Researcher: A tryptophan on a strand of the target, beside a leucine-bearing helix, marks this site. The target is a GTP-binding protein from a Euryarchaeota archaeon: MRYHARFKTPVSDGGNGPCPRGSALYRIEPPVHDRVKVKLCLVGDSGVGKTSLIRRYVLDMFDDLYIQTLGAKVTKKTIMLPVYNPGPPLEVVITIWDVMGNAGFRELLKESYFYGCQGILAVADVTQRATLEDLDGWIDRAWDVAGDVPVHILVNKVDIEEGHAVAPDRVKAFSEAYGSPYLFTSAKRGDNVGRAFDDLARRIVDPKTRSLVLPS

The starting minibinder has 70 residues: GKEERLKRKLKRFEKELKKVYDNQDKYSTEEVLDMYKFIYNAFFDPDEDNEEPFQRVTNKYVDKFMKDRQ

The two are predicted to dock like this:
Amino acid sequence: MRYHARFKTPVSDGGNGPCPRGSALYRIEPPVHDRVKVKLCLVGDSGVGKTSLIRRYVLDMFDDLYIQTLGAKVTKKTIMLPVYNPGPPLEVVITIWDVMGNAGFRELLKESYFYGCQGILAVADVTQRATLEDLDGWIDRAWDVAGDVPVHILVNKVDIEEGHAVAPDRVKAFSEAYGSPYLFTSAKRGDNVGRAFDDLARRIVDPKTRSLVLPS
Amino acid sequence: GKEERLKRKLKRFEKELKKVYDNQDKYSTEEVLDMYKFIYNAFFDPDEDNEEPFQRVTNKYVDKFMKDRQ
């Protein structure tokens, strides 16, 4: 059976009395127009676990794979953020960009990769000191294209118990130099993975957080 | 307005396609076509944009590229 009245629909067939034009009530869009799209880009050296972090974050969600190419993988996740109190939550559609491919590929495509990017997840490997230091170059390249968007630093692979080569004090210093929060994460165990993405998305869309970041 | 924003977006889009085209000798046919797909998806927003202008610009570069490879 077709619910044709829905859209052919005849707006006219919905009108009765004050309440309904059924189409009118049907068209009351509760918080749907409080829906925003956010582009997040992951950066960091090969092997730090960017893809694993994304896979862990979007596990068990619809719309998890959006685009796959030789140069990047894009996934999508929709979350509901309670940024209004009282009030309905904000629907946030997050597109998450994972850089792939060799350095030449990445250089050629960097303008497209960062186009419209609103936040950066800069990922290092706790077992490899150089991956933290390399984030300077990654963040610089991102900011060259996207502007000074928020950055959150993720020091990944903390489930590996031996061979931590990234000192917490060094992470803190790096964080302070960029004015960027940091988290120690594990894609394998799920440690702080949800926070890593959700906190950045909130920082981008929450009026209170945006106010603290924007004015200068 | 909206028309001016679209024009700027299409200019950037075409610039990126042109960069791939101008560097095509470094890549296989499959790699170039994949880069065009990547750029298309980076710029085209199915929720906001009409597809036809993006398809037109993309097809221009795909056609030039395929002619070069034949």
């Amino acid at each position: 059976m077709r619910y044709h009245a829905r859209f052919k629909t005849p707006v006219s067939d919905g009108g009765n009395g004050p309440c309904p034009r059924g189409s009118a009530l049907y068209r009351i869009e509760p918080p749907v127009h409080d829906r925003v799209k956010v582009k997040l880009c992951l950066v960091g050296d090969s092997g730090v676990g960017k893809t694993s972090l994304i896979r862990r974050y979007v596990l068990d969600m619809f719309d998890d794979l959006y685009i796959q190419t030789l140069g990047a993988k894009v996934t999508k996740k929709t979350i509901m953020l309670p940024v209004y109190n009282p009030g309905p939550p904000l629907e946030v559609v997050i597109t998450i960009w994972d850089v792939m491919g060799n350095a030449g590929f990445r250089e050629l495509l960097k303008e497209s990769y960062f186009y419209g990017c609103q936040g950066i997840l800069a990922v290092a490997d706790v077992t490899q000191r150089a991956t933290l230091e390399d984030l300077d170059g990654w963040i610089d390249r991102a900011w060259d294209v996207a502007g000074d968007v928020p950055v959150h630093i993720l020091v990944n692979k903390v489930d590996i118990e031996e061979g931590h080569a990234v000192a917490p004090d060094r992470v803190k210093a790096f964080s302070e130099a960029y004015g960027s929060p940091y988290l120690f994460t594990s894609a394998k165990r799920g440690d702080n993975v949800g926070r890593a993405f959700d906190d950045l998305a909130r920082r981008i869309v929450d009026p209170k957080t945006r106010s603290l970041v924007l004015p200068s | 307005g909206k028309e001016e924003r679209l024009k700027r977006k299409l200019k950037r889009f075409e610039k990126e396609l042109k960069k791939v085209y101008d560097n095509q000798d470094k890549y296989s046919t499959e790699e170039v076509l994949d880069m065009y797909k990547f750029i298309y998806n980076a710029f085209f927003d199915p929720d906001e944009d009409n597809e036809e202008p993006f398809q037109r610009v993309t097809n221009k570069y795909v056609d030039k590229f395929m002619k070069d490879r034949q």

How do they meet?

Modeller: The binder's second helix lies across target T69, W97 and L109, while its first reaches target L108, E111 and Y115. All structures and changes in binding here are computed, not measured.

Researcher: What does N41Y+N59D do, in the second and third helices?

Modeller: It is predicted to strengthen binding. Y41 keeps the asparagine's contact with target I67, offering a larger hydrophobic face, and D59 gains a salt bridge to target R6. Either could help. The pair enters the baseline.

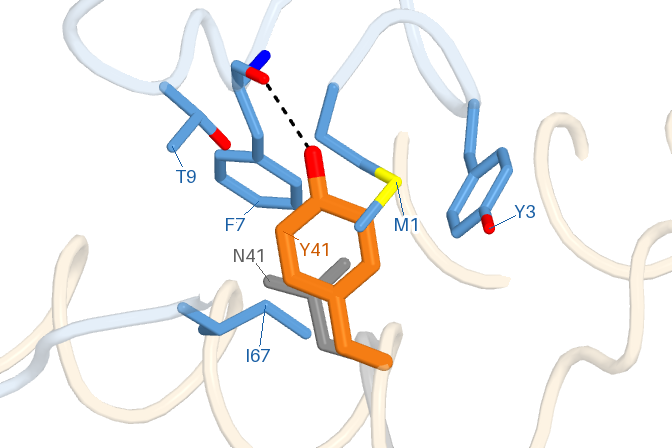
N41Y near target Y3, F7 and I67, with the old side chain gray, the new one orange and target residues blue. These views use one predicted model apiece and draw its polar contacts as dashes; the text counts only contacts that most of the models share.

Researcher: And L33I+F38H, both in the second helix?

Modeller: Binding is predicted to weaken. Position 33 only grazes target F7 either way. H38 hydrogen-bonds to target T69 but loses the phenylalanine's contacts with A72, S112 and Y113, suggesting that a smaller, polar ring fills this pocket poorly.

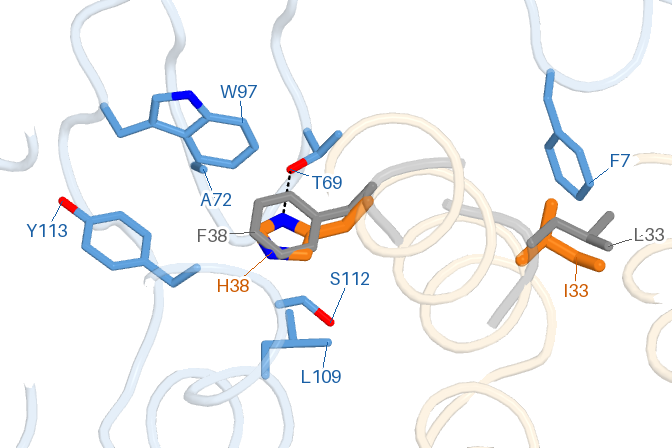
F38H and L33I with target F7, T69, W97 and L109.

Researcher: What about K19V+I39R?

Modeller: The prediction is much weaker binding. V19, in the first helix, still just brushes target L108. R39 trades packing on target L109 for a hydrogen bond to the L108 backbone, and binder V20 and M35 lose leucine contacts. A charge probably suits this greasy patch badly.

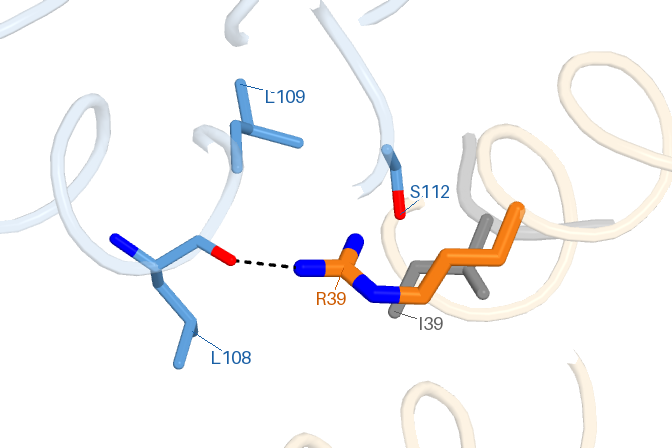
I39R with target L108, L109 and S112.

Researcher: How does E31Q+Y36F fare, in the second helix?

Modeller: This variant is predicted to strengthen binding. Uncharged Q31 only skims target F105, where glutamate packed, and F36 loses the tyrosine's contact with target F7, so their own contacts don't explain it. Nearby, binder E30 gains target T69, while D34 reaches I67 and moves its hydrogen bond from the L70 backbone to T69. Both mutations join the baseline.

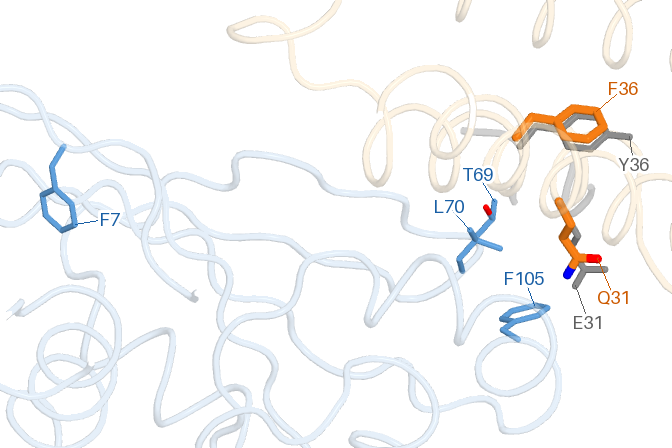
E31Q and Y36F with target F7, T69, L70 and F105.

Researcher: And Q31E+E48F?

Modeller: Predicted binding weakens sharply. E31 returns to target F105, while F48, in a loop, hardly reaches target K37. The pose shifts, undoing the new contacts of binder E30 and D34. Restoring one charge and removing another may both matter.

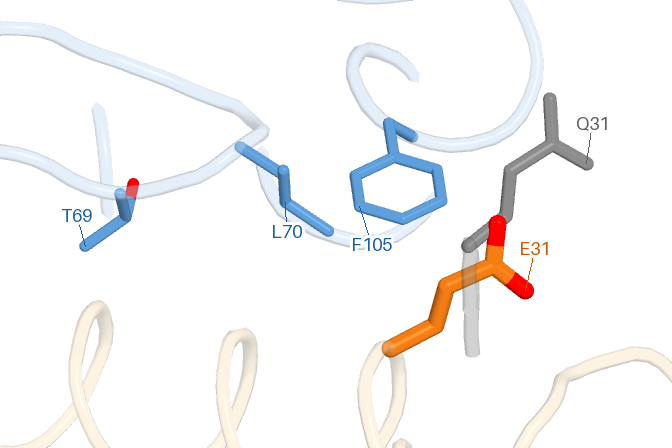
Q31E with target T69, L70 and F105.

Researcher: What happens with R12Q+Y41G?

Modeller: It is predicted to weaken binding. Q12, in the first helix, keeps target Y115 but loses the salt bridge to E111. In the current baseline, Y41 hydrogen-bonds to target D64 and rests on L65, V74 and W97. Glycine forfeits nearly all of that and also tends to destabilize helices.

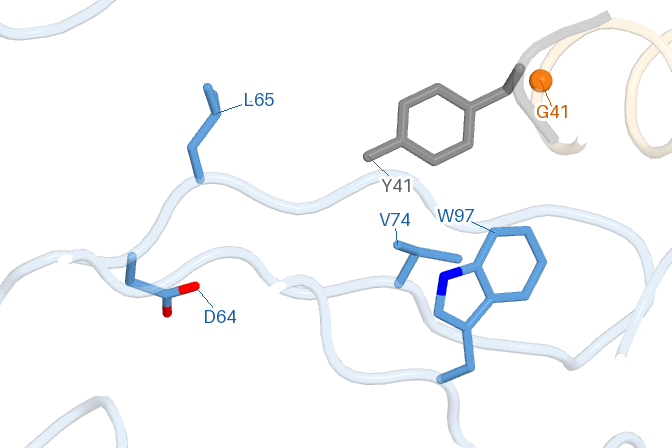
Y41G with target D64, L65, V74 and W97.

Researcher: Q31S+D34L, early in the second helix?

Modeller: Binding is predicted to weaken greatly. S31 meets target F105, and L34 keeps L70 but cannot make the aspartate's hydrogen bond to T69. The binder shifts, and its Y41 loses the bond to target D64. The polar link at 34 may help position the helix.

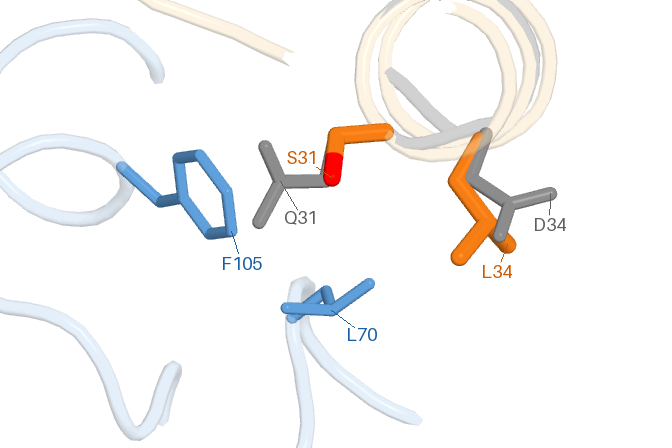
D34L and Q31S with target L70 and F105, the old binder overlaid on the new pose.

Researcher: And K37M+I39S, further along that helix?

Modeller: That is also predicted to weaken binding considerably. The pose moves, and position 37 leaves target I67 for F7. S39 hydrogen-bonds to target S112 instead of packing on L109. As with arginine, a polar bond seems a poor replacement for isoleucine's hydrophobic contact.

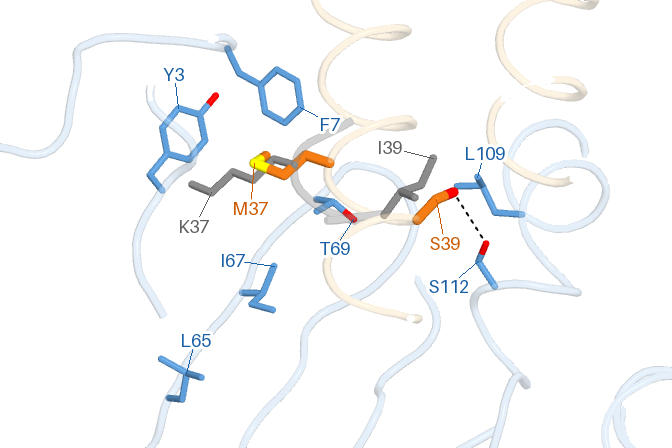
K37M and I39S with target F7, I67, L109 and S112.

Researcher: What does E30T+Q31V give?

Modeller: Weaker predicted binding. The shorter T30 loses target T69. V31 packs on target F105, but in the shifted pose binder Y27 leaves F105 and V20 leaves L108, which may outweigh that gain.

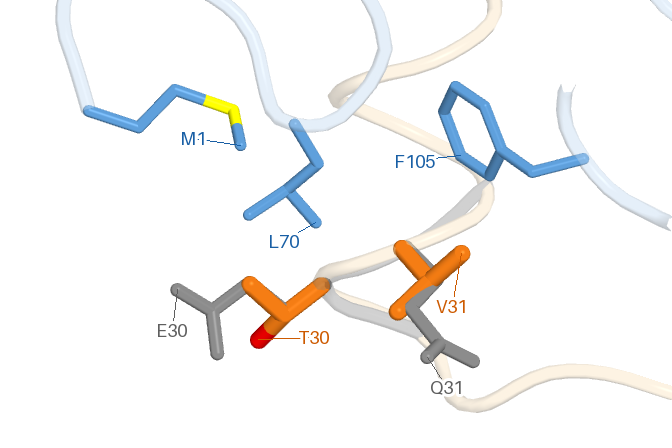
Q31V and E30T with target L70 and F105, the old binder overlaid on the new pose.

Researcher: How about R12N+D45W?

Modeller: The pair is predicted to weaken binding. N12 loses the salt bridge to target E111 and most contact with Y115. W45, in the loop after the second helix, gives up a bridge to target K37 and settles on L65, V74 and T95. The added packing apparently fails to offset the lost charge pairs.

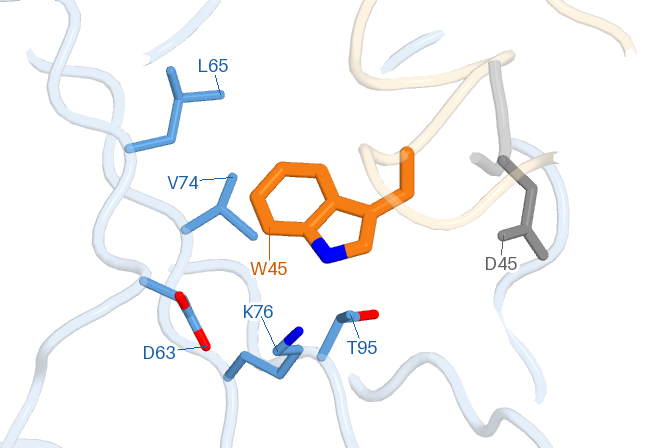
D45W with target L65, V74 and T95, the old binder overlaid on the new pose.

Researcher: And Y41L+A42F, neighbours in the second helix?

Modeller: Binding is predicted to weaken drastically, and no reliable pose emerges, so the new contacts are unknown. Leucine lacks the hydroxyl that reaches target D64, and phenylalanine may be too bulky where alanine sits against target W97 and S112.

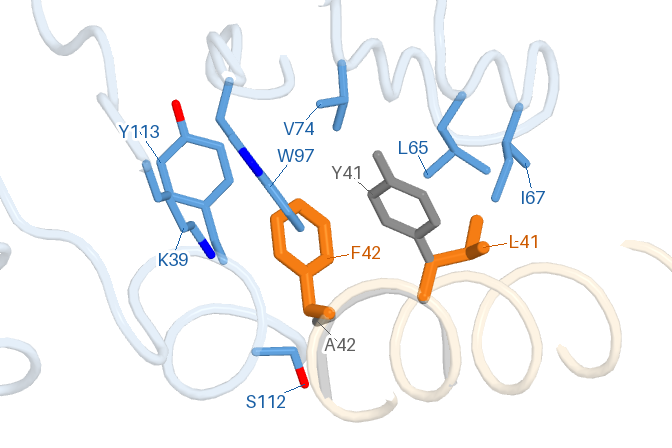
Y41L and A42F with target L65, V74, W97 and S112, the variant overlaid on the earlier pose.

Researcher: What about E16D+F38A?

Modeller: The prediction is far weaker binding. D16, in the first helix, hydrogen-bonds to target S112 but remains near the like-charged E111. Baseline F38 nestles among target L65, I67, A72, W97, M100, L109, S112 and Y113, whereas alanine reaches only T69. The pose shifts, plausibly because the pocket is left unfilled.

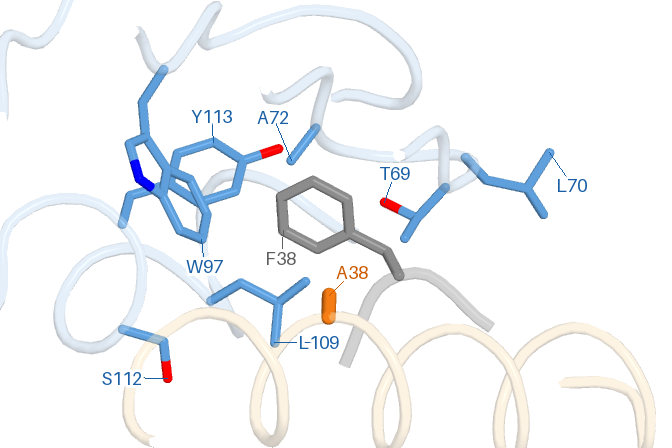
F38A with target T69, A72, W97, L109 and Y113.

Researcher: And Y27I+F38Y?

Modeller: Predicted binding again weakens substantially. I27, in the loop before the second helix, keeps target F105 but loses L108. Y38 retains target W97, L109 and Y113 but loses L65, I67 and M100. The pocket may accommodate a hydroxyl poorly, though the loop mutation could share responsibility.

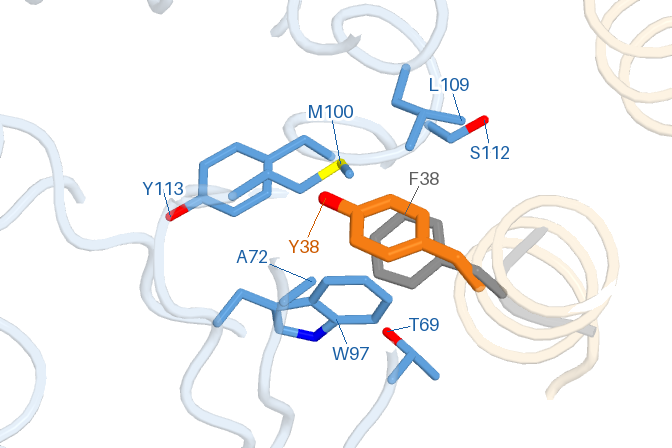
F38Y with target W97, M100, L109 and Y113.

Researcher: What does the loop pair D45L+E48D do?

Modeller: It is predicted to weaken binding. L45 replaces the salt bridge to target K37 with a backbone hydrogen bond. D48 gains bridges to target R35 and K37, but binder R12 loses its bridge to E111 and Y41 its bond to D64. Relocating the loop's charge pairing does not appear to compensate.

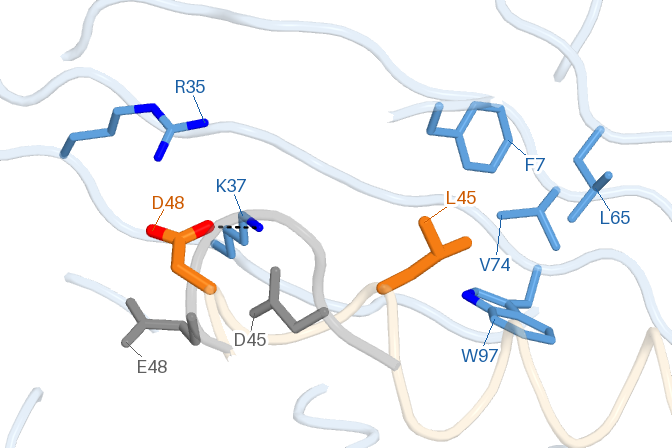
D45L and E48D with target R35 and K37, the old binder overlaid on the new pose.

Researcher: And K9I+F38Q?

Modeller: A large weakening is predicted. The pose shifts, and position 9, in the first helix, moves from target Y115 to E111. Q38 hydrogen-bonds to target T69 and S112 but loses L65, I67, M100 and Y113. As with histidine, polar bonds seem not to replace the phenyl ring's packing.

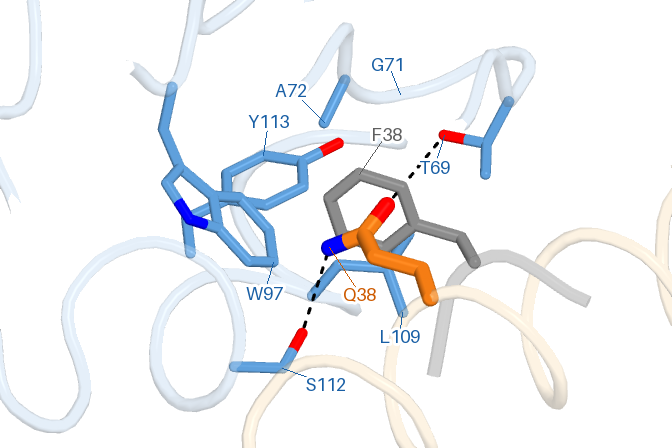
F38Q with target T69, W97, L109 and S112.

Researcher: How does A42Q+D47Y fare?

Modeller: It is predicted to weaken binding severely. Q42 keeps target W97 and S112 and hydrogen-bonds to K39, but the pose moves and binder Y41 leaves target D64, perhaps through crowding. In the loop, Y47 merely packs on target R35, where aspartate paired with both R35 and K37.

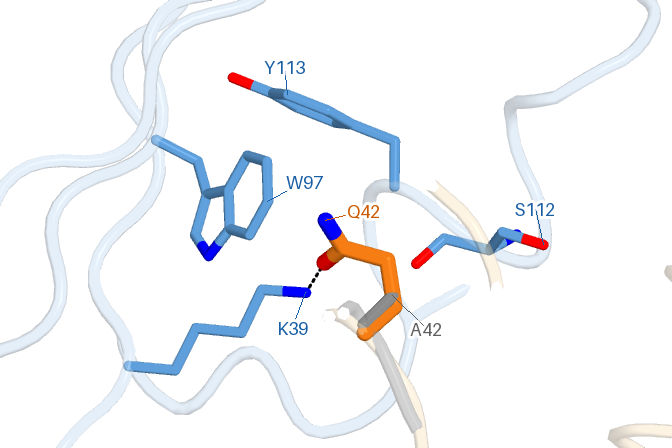
A42Q with target K39, W97 and S112, the old binder overlaid on the new pose.

Researcher: And V20N+Y41V?

Modeller: Predicted binding is much weaker. Polar N20, in the first helix, scarcely meets target L108, where valine packed. V41 touches target I67 but loses D64, L65, V74 and W97, probably lacking tyrosine's reach as well as its hydroxyl.

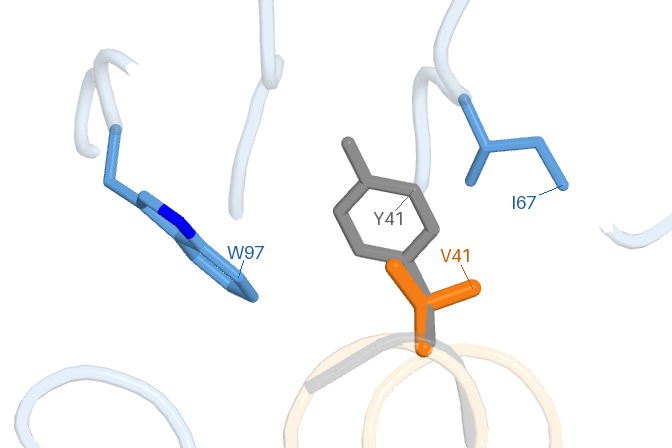
Y41V with target I67 and W97.

Researcher: Which design is best overall?

Modeller: The baseline carrying E31Q+Y36F+N41Y+N59D, predicted to bind far more strongly than the start, with a confidently modelled interface: GKEERLKRKLKRFEKELKKVYDNQDKYSTEQVLDMFKFIYYAFFDPDEDNEEPFQRVTDKYVDKFMKDRQ

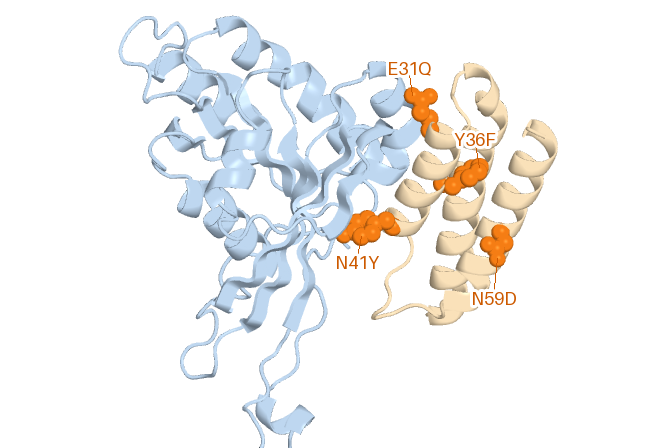
The final complex, target pale blue and binder pale orange, with side chains that differ from the start as orange spheres.

Researcher: What does this target want from a binder?

Modeller: Mutations come in pairs, so individual roles are inferences. The predictions favor a hydrophobic core on the binder's second helix: phenylalanine at 38 in the pocket by target W97, tyrosine at 41 reaching target D64, and small alanine at 42. Binder V20, Y27, M35 and I39 cover the target's F105, L108 and L109 patch.

Around that core, they favor binder E30 and D34 at target T69 with glutamine at 31, R12 pairing with target E111, and acidic residues at 45 and 47 facing target R35 and K37. They disfavor shrinking 38 or 41, enlarging 42, putting polar groups at 20, 38 or 39, and trading the peripheral salt bridges for hydrophobic bulk.